# Designing a minibinder against adenylyl-sulfate kinase

Our target is adenylyl-sulfate kinase from Shewanella.

Target sequence: MTGQVIWITGLPGAGKTTFSCALIERLSVAGMKTIHLDGDALRQVFSNQDYSQTGRLALAMQYAKLAGLLAGQGAHVVISTVSMFHQIHEWNRLNLPGYFEVFLNPPFEELKRRNQKGLYHGIDAHNLELALGMAPEFPKEPDLKLDNTNLDEFKIGVETVTRHCLTVFGASHD

Starting binder: MRRKRRFSEGGGEEFLAFIASLFKVSNAEKVRLLKEAYRDGLISKAQFQFLRPIFHYPGIEVDEDDDQ

Backbone model:
Amino acid sequence: MTGQVIWITGLPGAGKTTFSCALIERLSVAGMKTIHLDGDALRQVFSNQDYSQTGRLALAMQYAKLAGLLAGQGAHVVISTVSMFHQIHEWNRLNLPGYFEVFLNPPFEELKRRNQKGLYHGIDAHNLELALGMAPEFPKEPDLKLDNTNLDEFKIGVETVTRHCLTVFGASHD
Amino acid sequence: MRRKRRFSEGGGEEFLAFIASLFKVSNAEKVRLLKEAYRDGLISKAQFQFLRPIFHYPGIEVDEDDDQ
Repeated sequence: MTGQVIWITGLPGAGKTTFSCALIERLSVAGMKTIHLDGDALRQVFSNQDYSQTGRLALAMQYAKLAGLLAGQGAHVVISTVSMFHQIHEWNRLNLPGYFEVFLNPPFEELKRRNQKGLYHGIDAHNLELALGMAPEFPKEPDLKLDNTNLDEFKIGVETVTRHCLTVFGASHD
Repeated sequence: MRRKRRFSEGGGEEFLAFIASLFKVSNAEKVRLLKEAYRDGLISKAQFQFLRPIFHYPGIEVDEDDDQ
């Protein structure tokens, strides 16, 4: 009766929420209910206003622990978050039930074109830390890595994760 | 003085411990404990709204008023 955690990560503008919602819809059609944790919404839940590296790391650990708690009770969790710390990714892989890590990694020029929330105005690949407030620690060993730059790649990615989720779901209900 | 403190003021561990405690009790007790925690200022409105659908899933019925 153990659930699973699908951790969808990427820089702002990488399409994390869009990917998560598409996945959740596919799982719902197949009869699998999920809990969606979104990093922006969760910041209010944890009341963490410390945007320093220390504060961001503490918040990321809270997200991971919440996901693990819910999955430990049998929930199927889809979480969309930046939370780019190697420490967190390593902890997740060791501690979260059914952990599957999706890294959405569009080329920087595509992120700049999307310019989510104006974050990339005046930014290039050499000063990305200025947009993010810290240097990101990109996942080293994601279970799935996508550039997420076109609809076919997106659909194939969502289908891949959907099949994974349903395989885990069928196994836990045997 | 020491005022009531939100669970999140302890770095989130108390909030997580509260959530864990809810899984250990009946569905009726979950609803009662959530309402008490919110009334007593131990969880925020955002935390209450976040937890309600989790602990009503699947299909916990709540006939009482939830918010003021």

Nothing here is measured; every structure and every outcome is a computed prediction.

## The binder's first and third helices

We begin with F55L, which may leave the binder about as potent as the parent sequence, our best design so far. Position 55 sits in the binder's third helix, where neither phenylalanine nor leucine keeps hold of the target. We keep the parent sequence, as we do whenever a trial brings no predicted improvement.

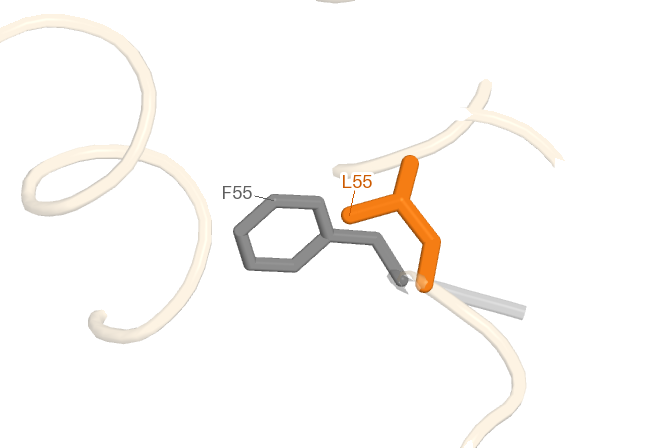
F55L, with the old side chain gray and the new one orange; target residues, blue in close-ups, are too distant to appear here. In every panel, a dashed line is a polar contact in that particular model; only those that persist from model to model count as bonds in the text.

The next trial combines E13I, L16F, F23M and F50E, and predicted affinity stands far below that of the parent sequence. No reliable bound arrangement emerges. E13I removes the charge that pairs with the target's Lys65, while F50E puts a charge where a ring lay against the target's Leu37, Leu42, Val45 and Leu66. Either could be costly, but we cannot separate the mutations.

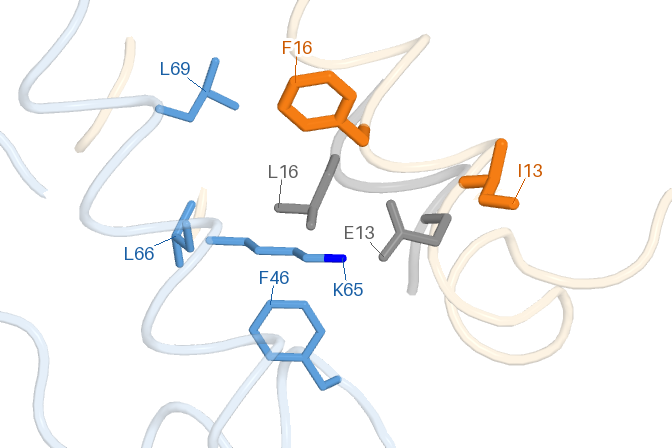
L16F and E13I, laid onto the parent's pose, with target Phe46, Lys65, Leu66 and Leu69.

For G12L, F23G and Y57W together, the prediction flags affinity as sharply down. Again the binder has no dependable placement. In its first helix, Gly12 gains bulk near the target's Phe46 and Gln62, and Phe23 loses the ring that met the target's Leu70 and Gln73. In its third, a larger ring replaces the tyrosine beside the target's Lys33. Any of these might contribute.

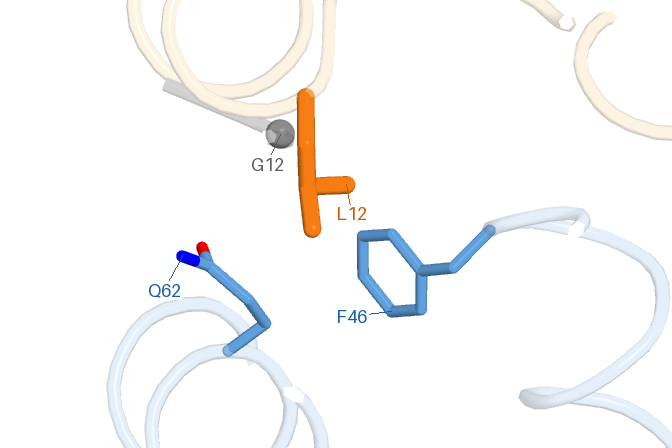
G12L beside target Phe46 and Gln62.

Incorporating R2K is expected to leave affinity essentially unaltered. This binder loop position stays positive and has no lasting target contact in either form. Elsewhere, the binder's Ala46 and Tyr57 pick up contacts, with no evident benefit.

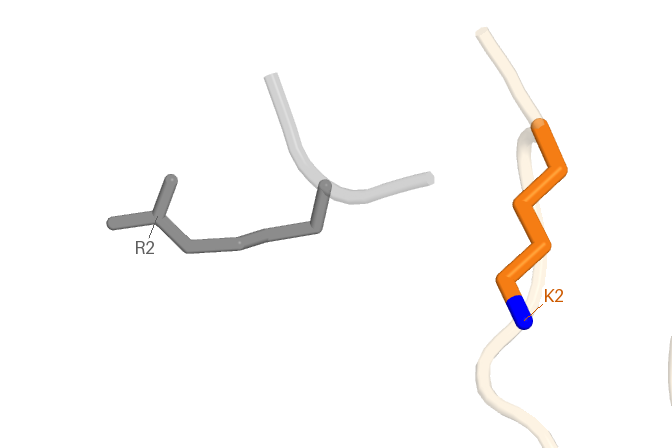
R2K, with the old binder laid onto the new pose and no target residue near enough to draw.

## Around the target's Lys65, Leu66 and Leu69

Now take L16F alone, which may render the binder less potent than the parent sequence. Leu16, in the binder's first helix, nestles against the target's Phe46, Lys65 and Leu66. Phenylalanine keeps those neighbours and reaches the target's Leu69, but the binder's Ala20 loses its own contact there. Perhaps the larger ring keeps the helix from seating closely.

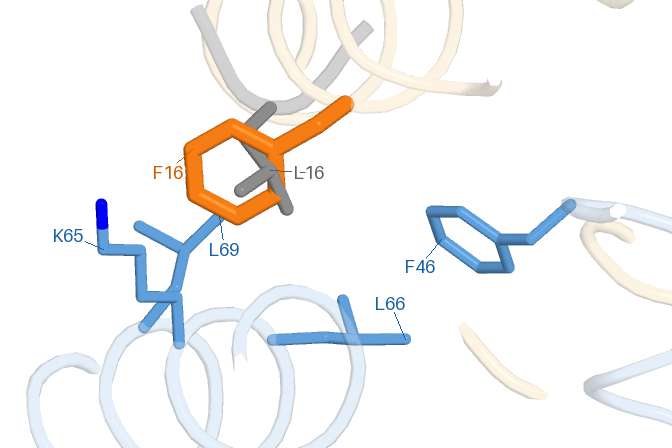
L16F among target Phe46, Lys65, Leu66 and Leu69.

After L16F, I19L and F23M, computed affinity stands far below that of the parent sequence. Follow the binder's first helix with me: position 16 loses the target's Phe46, positions 19 and 20 lose its Leu69, and position 23 loses its Leu70. Every replacement is still hydrophobic, so shape seems to matter along this face as well as oiliness.

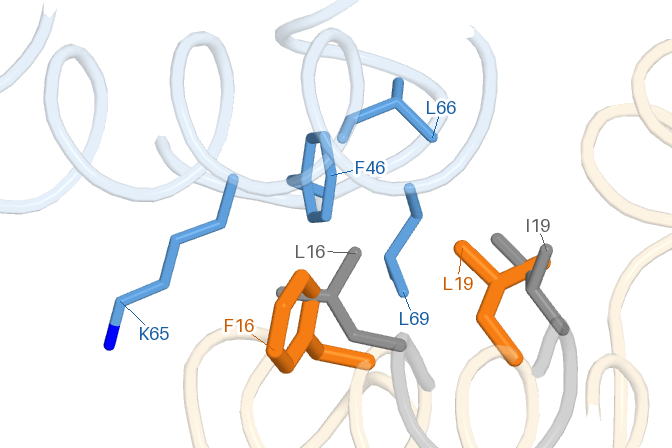
L16F and I19L with target Phe46, Lys65, Leu66 and Leu69.

## The target's Val45, Phe46 and neighbouring helix

With S8D, S26D, F50L and H56K, the affinity prediction comes back flat. In the binder's third helix, Leu50 retains the target's Leu42 and Val45 but gives up Leu37 and Leu66. Meanwhile the binder's Ala46 settles against the target's Gln44 and Val45, which may compensate. The other mutated residues at most graze the target.

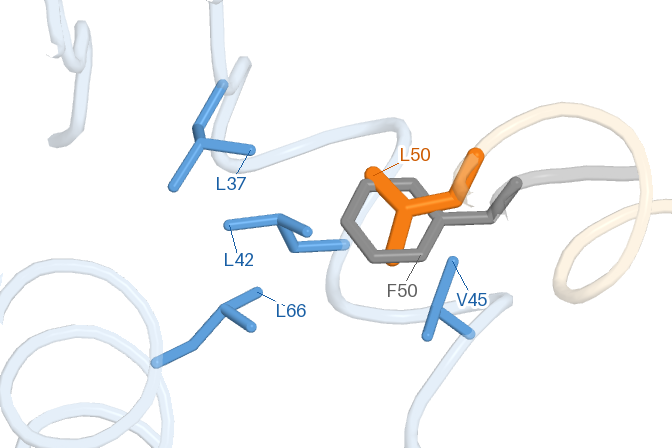
F50L with target Leu37, Leu42, Val45 and Leu66.

Incorporating F15W is predicted to reduce affinity. At this first-helix position, both rings rest on the target's Val45 and Phe46, and the binder's Tyr57 even gains contacts elsewhere. The contacts therefore don't explain the loss, though tryptophan may be an awkwardly large fit.

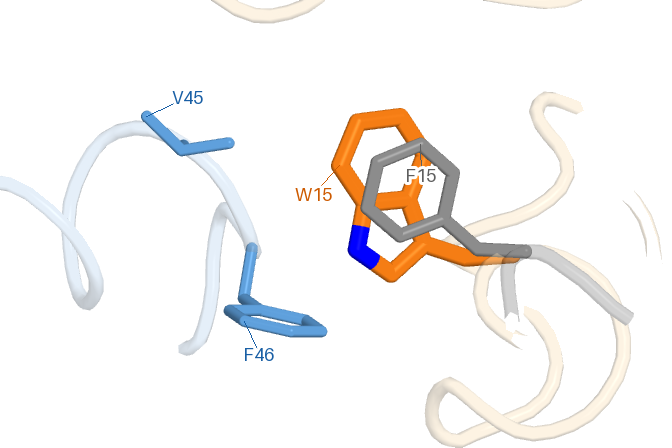
F15W beside target Val45 and Phe46.

Together, L16R, A20V and F23V may make the binder far less potent than the parent sequence. The binder's Arg16 hydrogen-bonds to the target's Gln62, but abandons Phe46 and Leu66 and brings a positive charge close to the target's Lys65. Repulsion and poorer hydrophobic packing are plausible costs. There are other suspects, too: the binder's Val20 only brushes the target's Leu69, Val23 misses the target's Leu70, and the binder's Gly11 loses its backbone hydrogen bond.

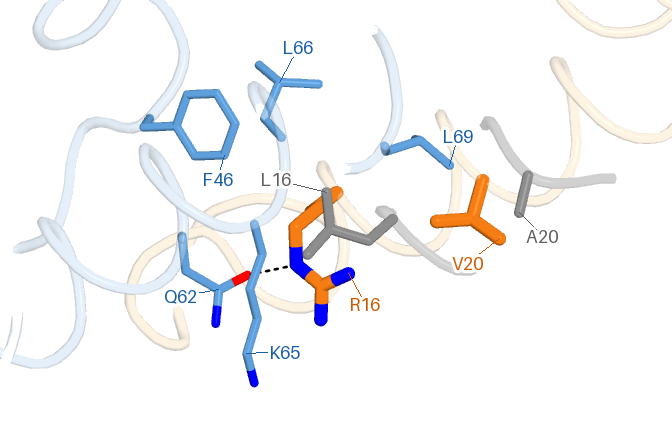
L16R and A20V with target Phe46, Gln62, Lys65, Leu66 and Leu69.

After S8M, G11Q, G12N and F50M, modelled affinity stands below that of the parent sequence. The binder's new Asn12 hydrogen-bonds to the target's Gln62 and Ser47 backbone. However, binder position 11 loses its bond to Gln62, and Met50 lacks the old ring's contacts with the target's Leu37 and Leu42. The new hydrogen bonds apparently do not cover the costs.

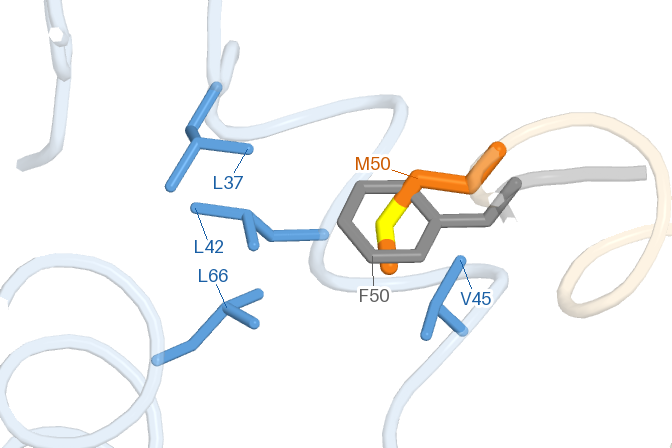
F50M with target Leu37, Leu42, Val45 and Leu66.

For F23L, Q49K, F50L and H56D, predicted affinity is flagged as steeply down. The binder's Leu23 trades the target's Leu70 for Leu69, and its Leu50 again falls short of the target's Leu37 and Leu66. Shrinking both rings may remove too much packing. Binder positions 49 and 56 make no persistent contact, but their new charges could also matter.

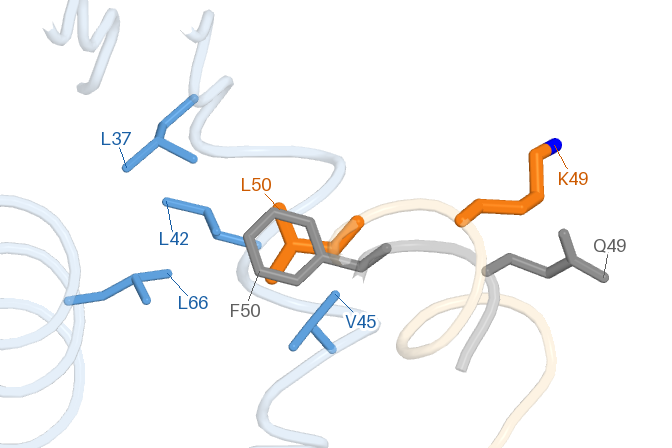
F50L and Q49K with target Leu37, Leu42, Val45 and Leu66.

Incorporating F50L, P53R and I54V is predicted to boost affinity. All lie in the binder's third helix. Leu50 keeps only the target's Val45, and Val54 meets the target's Leu70 where isoleucine met Ile35. Arg53, replacing a proline with no regular partner, hydrogen-bonds to the backbone of the target's His36. That bond, or relieving the helix of a proline, may help, although no trial isolates either. This variant becomes the parent sequence.

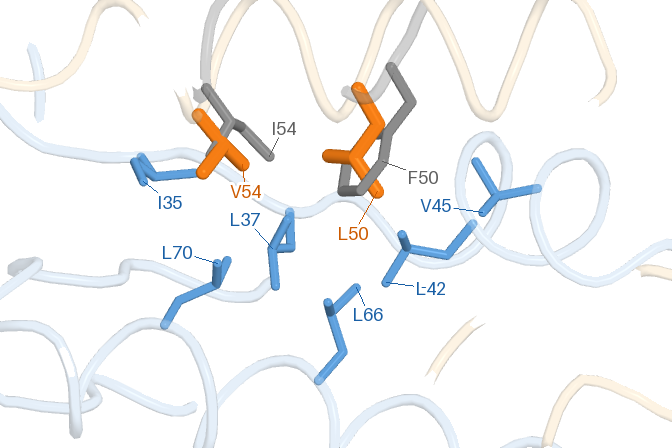
F50L and I54V with target Ile35, Leu37, Leu42, Val45, Leu66 and Leu70.

On this background, F15A may render the binder far less potent than the parent sequence. The binder's ring against the target's Val45 shrinks to a methyl group, and no convincing complex is predicted. Because this mutation stands alone, we can infer that position 15 needs more hydrophobic bulk than alanine offers.

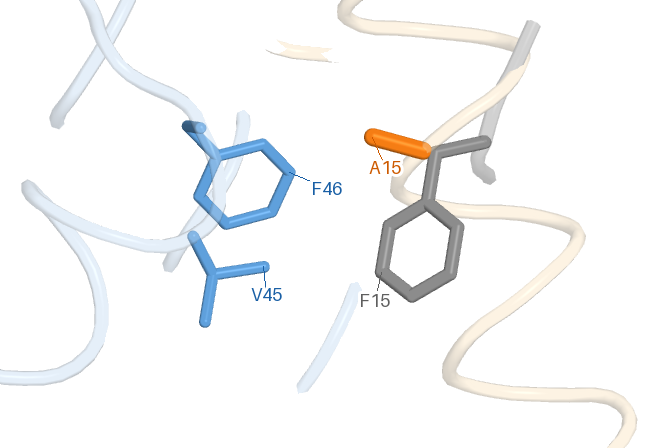
F15A beside target Val45 and Phe46.

## From the target's Leu69 and Gln73 to its strands

After F23H, predicted affinity stands level with that of the parent sequence. The binder's His23 keeps the target's Gln73 but loses Leu70, and the binder's Pro58 and Ile60 also lose contacts. A more polar ring seems sufficient here, which warns us against blaming earlier losses on the Leu70 contact alone. Phe23 stays in the binder.

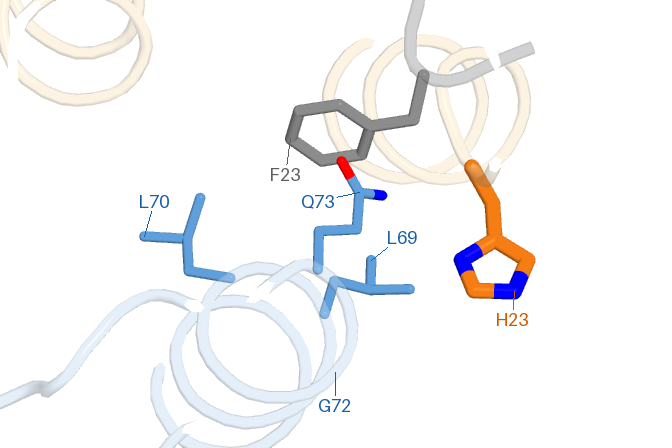
F23H with target Leu69, Leu70, Gly72 and Gln73.

With I19T, Y38R, K45R and D67S, the prediction flags affinity as up. The binder's Thr19 touches the target's Leu69, as isoleucine did, while the other mutated sites make no sustained contact. The binder's Ala20 regains Leu69, and its Tyr57 adds a backbone hydrogen bond to the target's Lys33. The smaller threonine might let the helix settle better, but we cannot assign the credit. All four mutations enter the parent sequence.

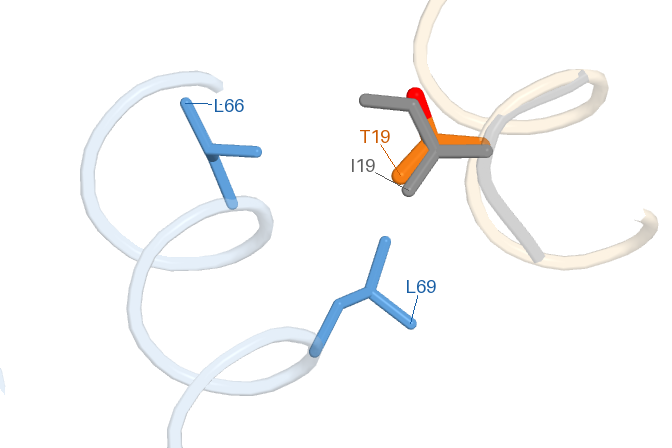
I19T beside target Leu66 and Leu69.

Incorporating R5Q, L16P, R53E and Y57Q is expected to reduce affinity greatly. The binder can no longer be placed with confidence, so we reason from what is removed. Proline replaces the binder's well-packed Leu16 and may distort its helix. Glutamate cannot donate arginine's hydrogen bond to the target's His36 backbone. And glutamine replaces a ring that lay across the target's Lys33, Thr34, Ile35 and Ala75.

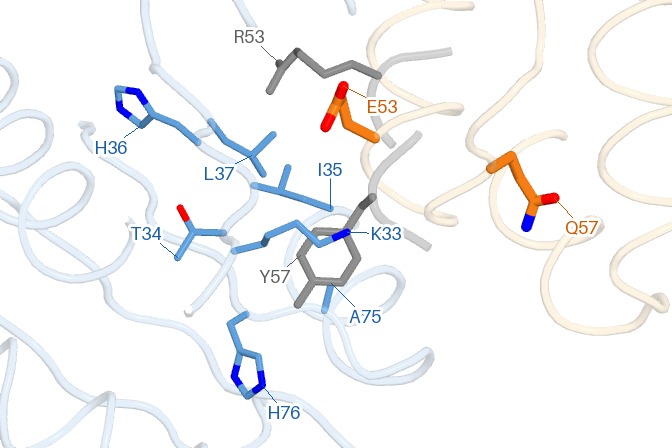
Y57Q and R53E, laid onto the parent's pose, with target Lys33 through Leu37, Ala75 and His76.

P58F may render the binder more potent than the parent sequence. Pro58, in the binder's third helix, has no stable target contact at this stage, whereas phenylalanine reaches the target's Gln73 and Ala75. The ring probably helps by extending the packed surface, and removing proline may also suit the helix. We carry this mutation forward.

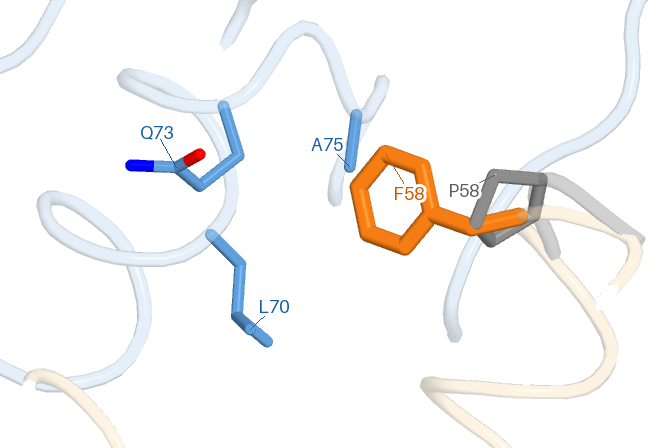
P58F with target Leu70, Gln73 and Ala75.

After F15V, Q47L and Y57V, computed affinity stands about level with that of the parent sequence. The binder's Val15 keeps the target's Phe46 but loses Val45, while its Leu47 still touches Val45 without glutamine's hydrogen bond. Its Val57 retains the target's Lys33, Thr34 and Ile35, but loses Ala75 and the tyrosine's hydrogen bonds. Hydrophobic packing may be enough in this combination. The parent sequence stays.

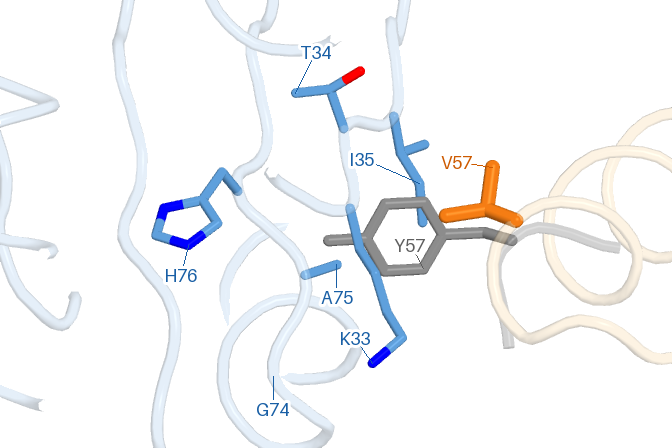
Y57V with target Lys33, Thr34, Ile35, Gly74, Ala75 and His76.

## The whole interface

Our best design carries I19T, Y38R, K45R, F50L, P53R, I54V, P58F and D67S. It is predicted to bind far better than the starting binder, with a confidently modelled interface.

Final binder: MRRKRRFSEGGGEEFLAFTASLFKVSNAEKVRLLKEARRDGLISRAQFQLLRRVFHYFGIEVDEDDSQ

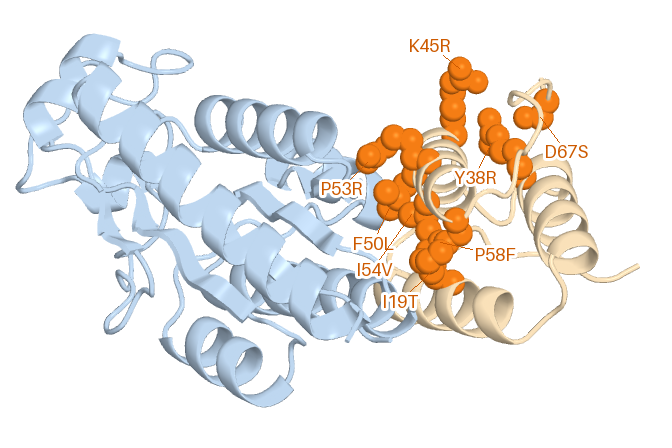
The final complex, with the target pale blue, the binder pale orange and side chains that differ from the start as orange spheres.

So what does this target want? On the binder's first helix, the predictions favor hydrophobic side chains of well-matched size. Leu16 suits the target's Phe46, Lys65 and Leu66 better than phenylalanine does. Binder position 15 favors phenylalanine over alanine or tryptophan, with valine tolerated in one combination. The binder's small Thr19 and Ala20 share the target's Leu69, and position 23 accepts phenylalanine or histidine beside the target's Gln73. The binder's Glu13 keeps its salt bridge to the target's Lys65, though it is never tested alone.

On the binder's third helix, the predictions favor Leu50, Arg53 and Val54 as a set, combining packing against the target's Val45, Ile35 and Leu70 with a hydrogen bond to its His36 backbone. The binder's Ala46 adds packing, and Gln47 and Tyr57 add both packing and hydrogen bonds, although those bonds appear replaceable. The clearest single gain comes from the binder's Phe58, against the target's Gln73 and Ala75.

The predictions argue against extremes of size at binder position 15 and an aromatic ring in place of Leu16. More tentatively, since the evidence comes from combined mutations, they favor keeping charge away from positions 16 and 50, keeping proline out of position 16, and retaining a ring at position 23.